The target is the Ig-like domain of mouse leucine-rich repeat, immunoglobulin-like domain and transmembrane domain-containing protein 3.

Target sequence: PSVMMSATKITSALGSNVLLRCDAKGHPTPQLTWTRSDGSTVNYTVIQESPGEGIRWSIISLTSISHKDAGDYRCKAKNLAGISEAVVTVT

Starting minibinder: SEEEVEQLREQVEQLISQIREIYRMLRKMRRRAREEGATEEELENIAMLRQMIRQFLRNARRRLRKFKRAAGGEFEEEIEELEEEIEELERLNH

Folding the sequences together gives this model.
């Protein structure tokens, strides 16, 4: 599958909200997961939807970010054909 | 400082842009729900997007207040424009 994130780097202020969006295409329609590169967990809201066959999008919302929220966020698209990833750095 | 003022303005604009993107997604989902019916999951997603808009609007208001304080009376036209954009988005989220 293919995957695209809207940006590769996002600069944000402490206490600001951040939206991260990931789009994937593939047949069969891929599944999407979000992970952090360091394996840590943070509080964020995840929404995802497939608006049609072969297409899926997902967003996460980071509310009132702190220093712990900085880092790399990975969006992984997976289907029977394989795995693709995209990364965005939040600073 | 002048750098801080510019950064705050950009932060408000970034939040407004993100809110508009969320509204675009919400509009598409609502249209589909009217035409084809919505699953319980889709209805829950719509509610979550509306809540996300409210959270981002509150954050945008906070950032605008910081911008106004840092500007020290300058940039009044830009501040008025940003206030109007936020007010418009709040009305849409009714």
């Amino acid at each position: 599958p293919s995957v695209m994130m809207s940006a590769t780097k996002i600069t944000s202020a402490l206490g600001s909200n951040v939206l991260l969006r990931c789009d994937a295409k593939g047949h069969p329609t891929p599944q999407l997961t979000w992970t952090r590169s360091d394996g840590s967990t943070v509080n964020y809201t995840v929404i995802q939807e497939s608006p049609g066959e072969g297409i899926r999008w997902s967003i996460i919302s980071l509310t009132s970010i702190s220093h712990k929220d900085a880092g790399d966020y990975r969006c992984k698209a997976k289907n029977l054909a394989g795995i693709s990833e995209a990364v965005v750095t939040v600073t | 400082s002048e750098e801080e003022v510019e950064q705050l303005r950009e932060q408000v604009e970034q939040l407004i842009s993100q809110i508009r993107e969320i509204y675009r997604m919400l509009r598409k989902m609502r249209r589909r729900a009217r035409e084809e019916g919505a699953t319980e999951e889709e209805l829950e997603n719509i509610a979550m997007l509306r809540q996300m808009i409210r959270q981002f609007l509150r954050n945008a208001r906070r950032r605008l207040r910081k911008f106004k304080r840092a500007a020290g009376g300058e940039f009044e036209e830009e501040i008025e424009e940003l206030e109007e954009e936020i007010e418009e988005l709040e009305r849409l989220n009714h």

All structures and outcomes here are computed predictions, and none comes from a measurement.

What happens with N to S at position 59 and R to Q at position 63, in the binder's second helix? Predicted affinity holds about level, and the starting design stays. Hydrogen bonds from these positions to the target's L14, G15 and N17 disappear, but S59 bonds to target S16, while binder Q14 and R62 reach the backbone of target T11 and G15. The new bonds may offset the losses.

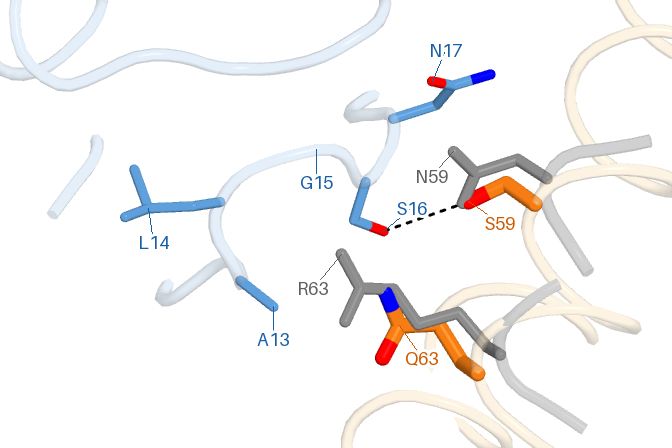
N to S at position 59 and R to Q at position 63, with old side chains gray, new ones orange and target A13 to N17 blue. Each close-up shows one of several predicted models, with close polar atoms joined by dashes; the text goes by what most predictions agree on, which may be fewer bonds.

How does a candidate fare with Q to L at position 14, in the first helix, and N to V at position 45, in the second? It is far inferior by the score. Binder Q14 only grazes target I10 and T11, whereas N45 rests against target I47. With both replaced, the binder cannot be placed reliably, and neither edit can be singled out.

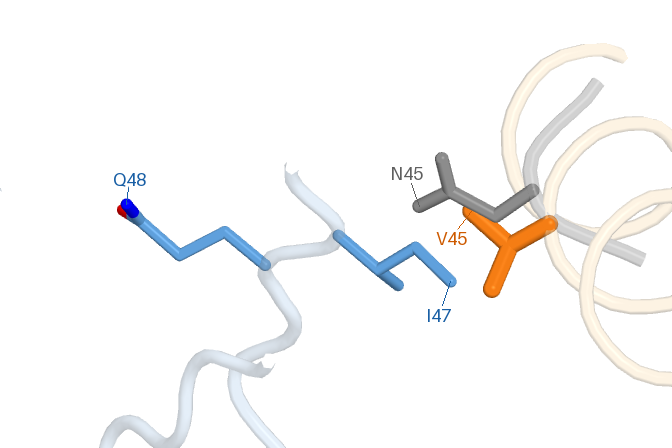
N to V at position 45, beside target I47 and Q48.

What about L to N at position 15, in the first helix, with R to D at position 63? The pair is predicted to weaken binding. Position 15 loosens its contact with target N17, and position 63 loses its hydrogen bond to the backbone of target L14. Aspartate may be too short to reach, and asparagine may pack less well than leucine.

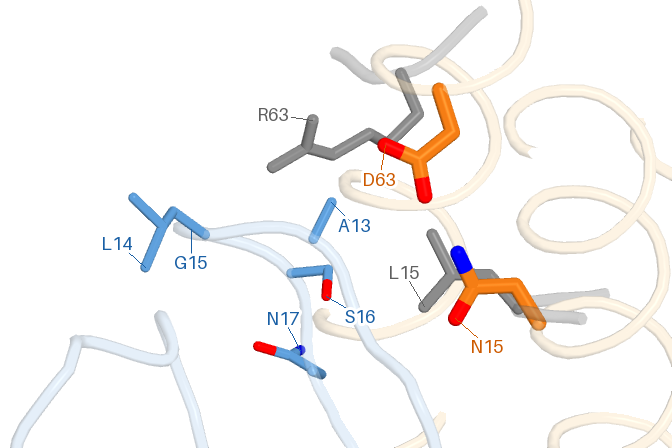
L to N at position 15 and R to D at position 63, near target A13 to N17.

Does I to L at position 22, in the first helix, make a difference? Predicted affinity hardly moves, so isoleucine stays. Either side chain lies against target L19, which suggests that this hydrophobic strand residue accepts both shapes.

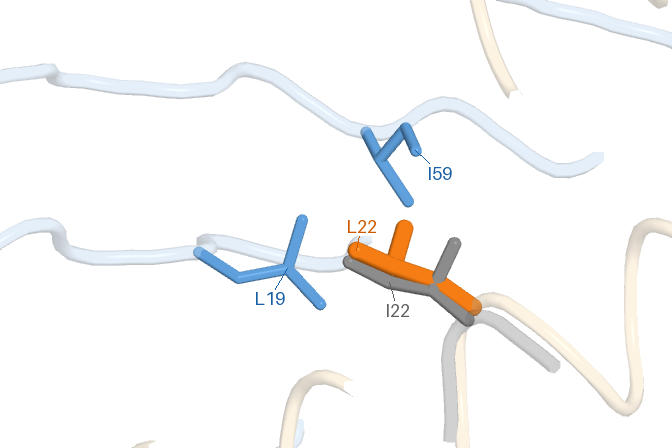
I to L at position 22, with target L19 and I59.

What follows from N to L at position 45 and F to Q at position 56, both in the second helix? Predicted affinity falls steeply, and no dependable complex emerges. The binder's F56 ring normally covers target N17, V18 and L19. Polar glutamine probably suits that largely hydrophobic patch poorly, though the other edit, beside target I47, may contribute.

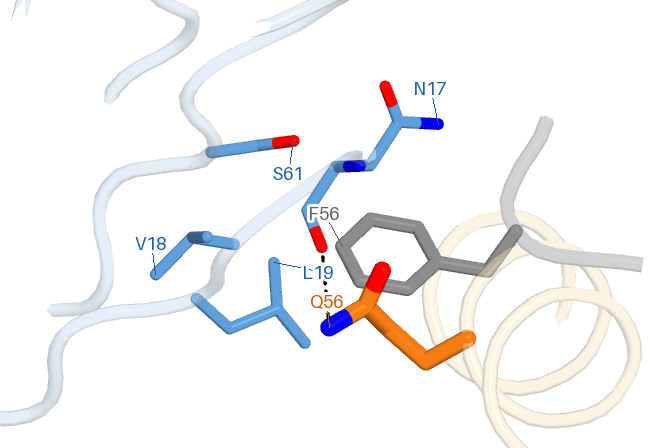
F to Q at position 56, with target N17, V18, L19 and S61.

And F to L at position 56, with R to T at position 24 in the first helix? This candidate is far inferior by the score, and its placement is uncertain. Binder R24 has no lasting contact with the target, so suspicion falls on the missing ring, although that edit is not isolated here.

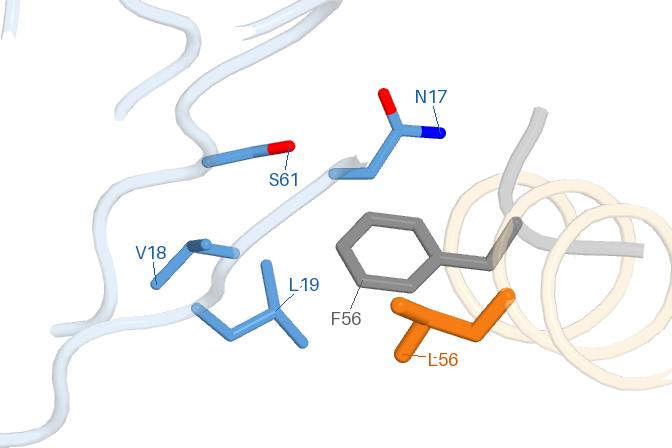
F to L at position 56, facing target N17, V18, L19 and S61.

How do F to Y at position 56 and N to L at position 59 play out? They are predicted to weaken binding greatly, leaving no trustworthy pose. Tyrosine keeps the ring but adds a hydroxyl that needs room and a partner. Leucine's side chain cannot reproduce the hydrogen bonds from binder N59 to target G15 and N17. Either could be responsible.

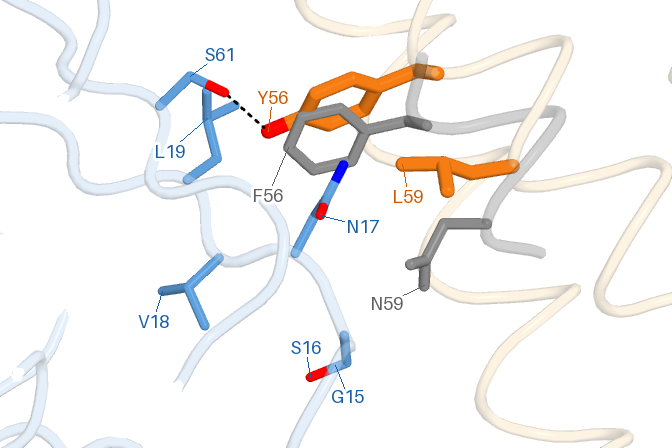
F to Y at position 56 and N to L at position 59, with target G15 to L19 and S61.

What comes of L to Y at position 15 with F to I at position 56? Predicted affinity falls sharply, and the binder finds no convincing position. Tyrosine adds bulk where L15 meets target N17, while isoleucine removes the flat ring over target N17 to L19. Their effects cannot be separated.

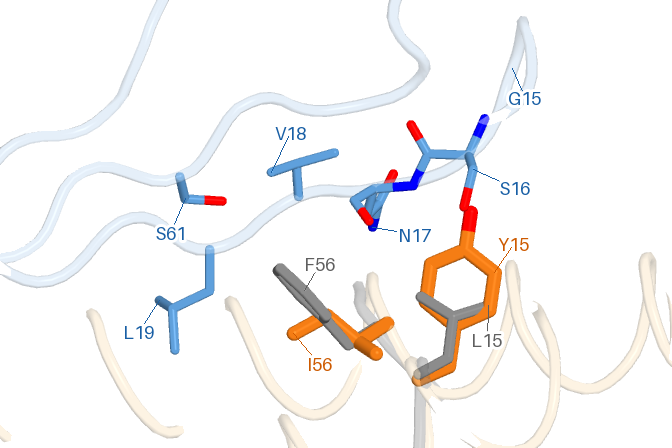
L to Y at position 15 and F to I at position 56, laid onto the earlier design's pose, with target G15 to L19 and S61.

Where do R to L at position 62 and R to A at position 63, in the second helix, lead? The candidate is inferior by the score. Neither new residue keeps steady contact, so the bond to the backbone of target L14 is gone. Binder Q11 and L15 also lose their packing against target A13 and N17, suggesting that this end of the interface loosens.

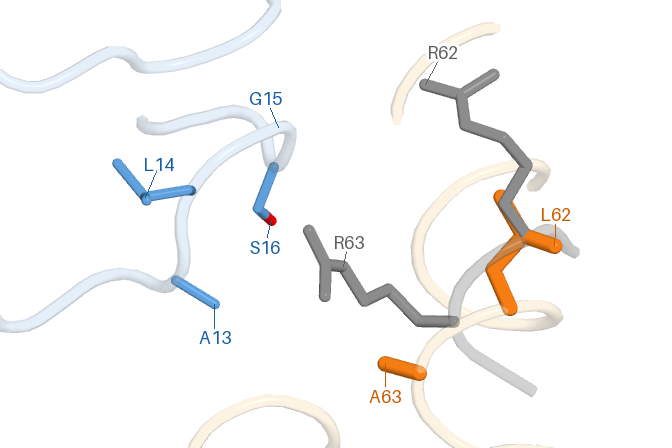
R to L at position 62 and R to A at position 63, near target A13 to S16.

What does F to V at position 56 do alone? It is predicted to weaken binding severely, with no reliable docking. This time the loss belongs to position 56: valine is hydrophobic, but probably too small to span target N17, V18 and L19 as phenylalanine does.

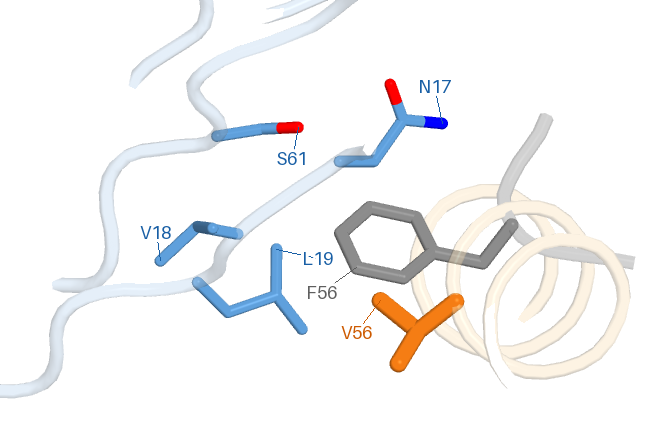
F to V at position 56, opposite target N17, V18, L19 and S61.

How does the binder respond to Q to E at position 14 and R to D at position 62? Predicted affinity is about unchanged, and the edits are not kept. The original residues only brush target I10, T11 and G15, so there is presumably little to lose when the acidic replacements make no stable contact. Binder N59 also gives up its hydrogen bond to target N17 without evident cost.

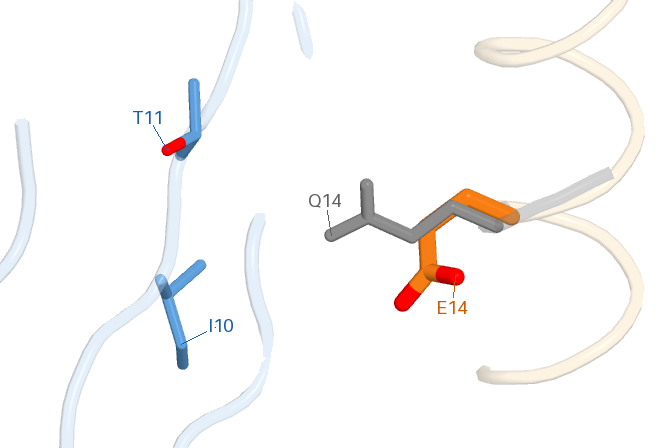
Q to E at position 14, near target I10 and T11.

What is the effect of I to S at position 22? Predicted affinity falls a long way, and the bound arrangement becomes uncertain. Small, polar serine replaces the side chain that leans on target L19. Since leucine is tolerated here, the likely requirement is hydrophobic bulk.

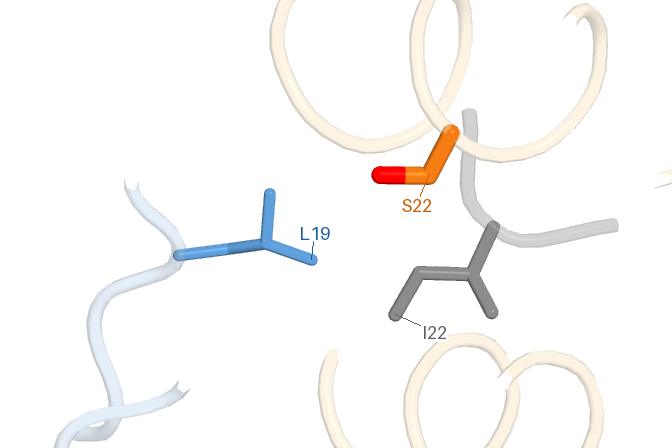
I to S at position 22, beside target L19.

What about R to W at position 63? This edit is predicted to strengthen binding, and the candidate becomes the best design so far. Arginine's hydrogen bond to the backbone of target L14 gives way to a broad ring against target A13, G15 and S16. Binder Q11 also gains hydrogen bonds to target A13 and S16. Fuller coverage of this loop plausibly outweighs the lost bond.

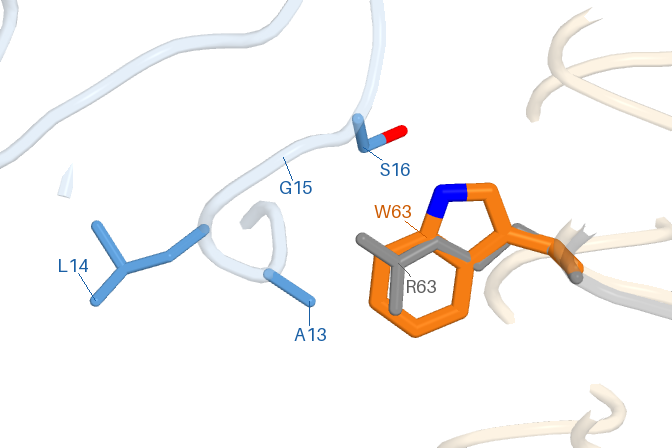
R to W at position 63, with target A13 to S16.

With W63 carried forward, how does M to V at position 29, in the first helix, fare? It is about equal by the score and is not adopted. Methionine touches target E49 and W57, while valine reaches only E49, so this contact with W57 appears dispensable.

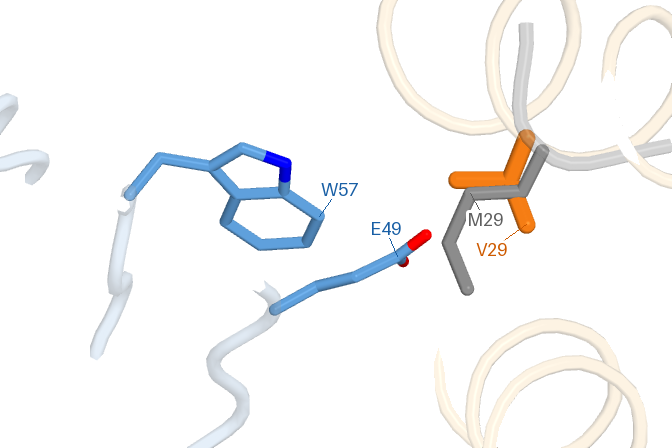
M to V at position 29, beside target E49 and W57.

What does M to Q at position 52, in the second helix, bring? Predicted affinity falls. Methionine lies across target I47, I59 and S61, whereas glutamine keeps only S61, to which it forms a hydrogen bond. That bond apparently cannot repay the lost hydrophobic contact with the isoleucines.

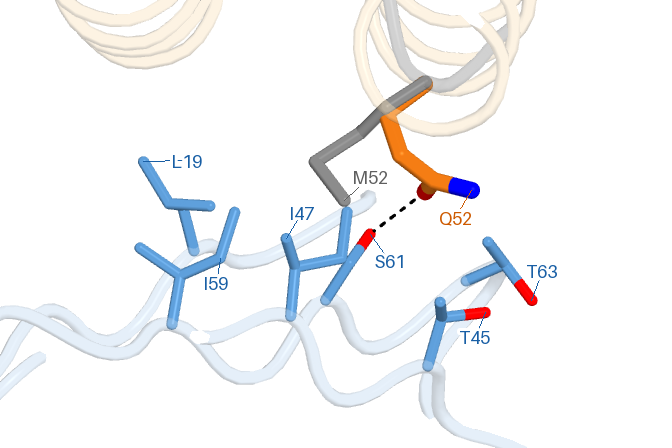
M to Q at position 52, among target L19, T45, I47, I59, S61 and T63.

How do L to I at position 49 and F to M at position 56, both in the second helix, turn out? The candidate is far inferior by the score and has no credible pose. Isoleucine shifts the branch point of a side chain that meets target I47, and flexible methionine replaces the ring over target N17 to L19. The result fits a need for phenylalanine, though position 49 may share the blame.

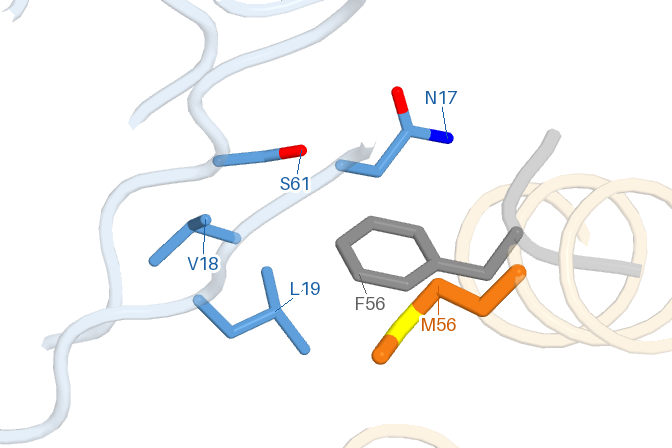
F to M at position 56, with target N17, V18, L19 and S61.

Does N to I at position 45 change things? Predicted affinity stays much the same, and asparagine is retained. In the best design so far, N45 touches target I47 and hydrogen-bonds to the backbone of target Q48. Isoleucine keeps the I47 contact and trades the bond for packing against target E49, seemingly an even exchange.

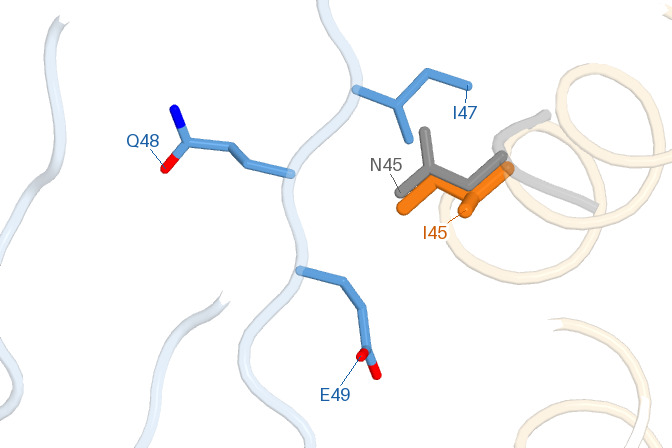
N to I at position 45, beside target I47, Q48 and E49.

What happens with Q to N at position 11 and M to L at position 25, both in the first helix? Predicted affinity rises, and both edits join the best design so far. The shorter N11 keeps a hydrogen bond to target S16 but loses those to S12 and A13. L25 meets target R21, W57 and I59, just as methionine does. Less flexible leucine might settle there more readily, but the contacts do not explain the gain, and neither edit is tested alone.

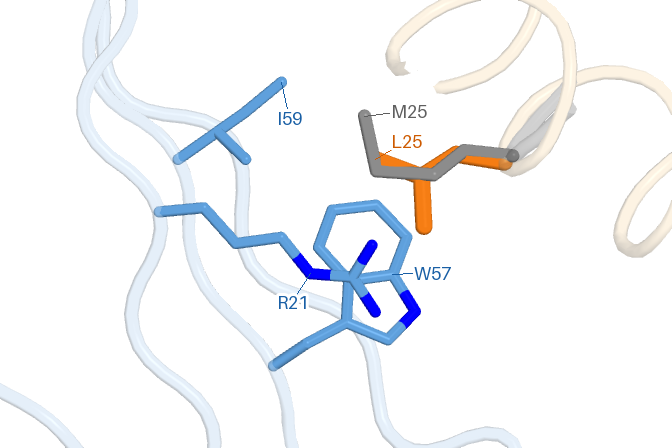
M to L at position 25, with target R21, W57 and I59.

How does this design take N to I at position 45 with E to R at position 83, in the third helix? The pair is predicted to weaken binding greatly, and the binder's placement becomes unreliable. Binder N45 now hydrogen-bonds to target E49 as well as Q48, so replacing it may cost more than before. Binder E83 makes no consistent target contact, but reversing its charge could act indirectly. The cause remains unresolved.

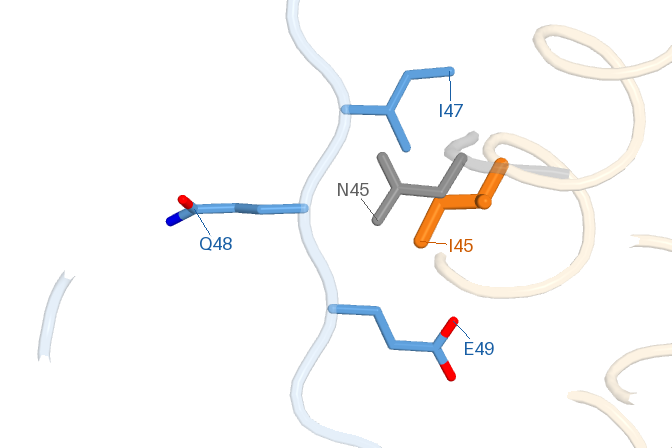
N to I at position 45, near target I47, Q48 and E49.

The best design overall carries Q to N at position 11, M to L at position 25 and R to W at position 63. It is far superior to the start by the score, and its interface is predicted with confidence.

Final sequence: SEEEVEQLRENVEQLISQIREIYRLLRKMRRRAREEGATEEELENIAMLRQMIRQFLRNARRWLRKFKRAAGGEFEEEIEELEEEIEELERLNH

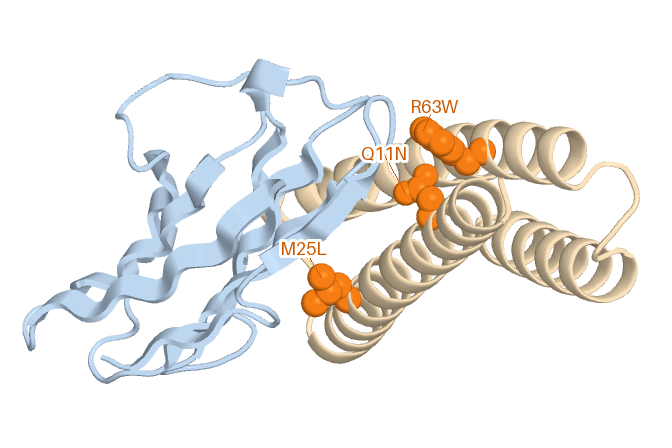
The whole final complex, with the target pale blue, the binder pale orange and side chains that differ from the start as orange spheres.

The predictions favor a binder whose first two helices lay hydrophobic side chains across the target's strands. That means phenylalanine at position 56 over target N17 to L19, isoleucine or leucine at 22 against target L19, and methionine at 52 across target I47 and I59. They also favor tryptophan at 63 against target A13, G15 and S16. Leucine at 25, by target W57, and asparagine at 11, bonded to target S16, are favored as a pair.

Polar contacts surround this core: binder Q18 and N59 hydrogen-bond to the target's backbone, and binder E21 and R32 form salt bridges with target R21 and E49, though of these only N59 is ever varied. Binder positions 14, 29 and 62 tolerate some substitutions, while asparagine is the safer choice at 45. The predictions argue against polar residues at 22 or 52 and, less directly, against short side chains at 63. Above all, they argue against replacing F56, since every candidate without it shows a large fall in predicted affinity.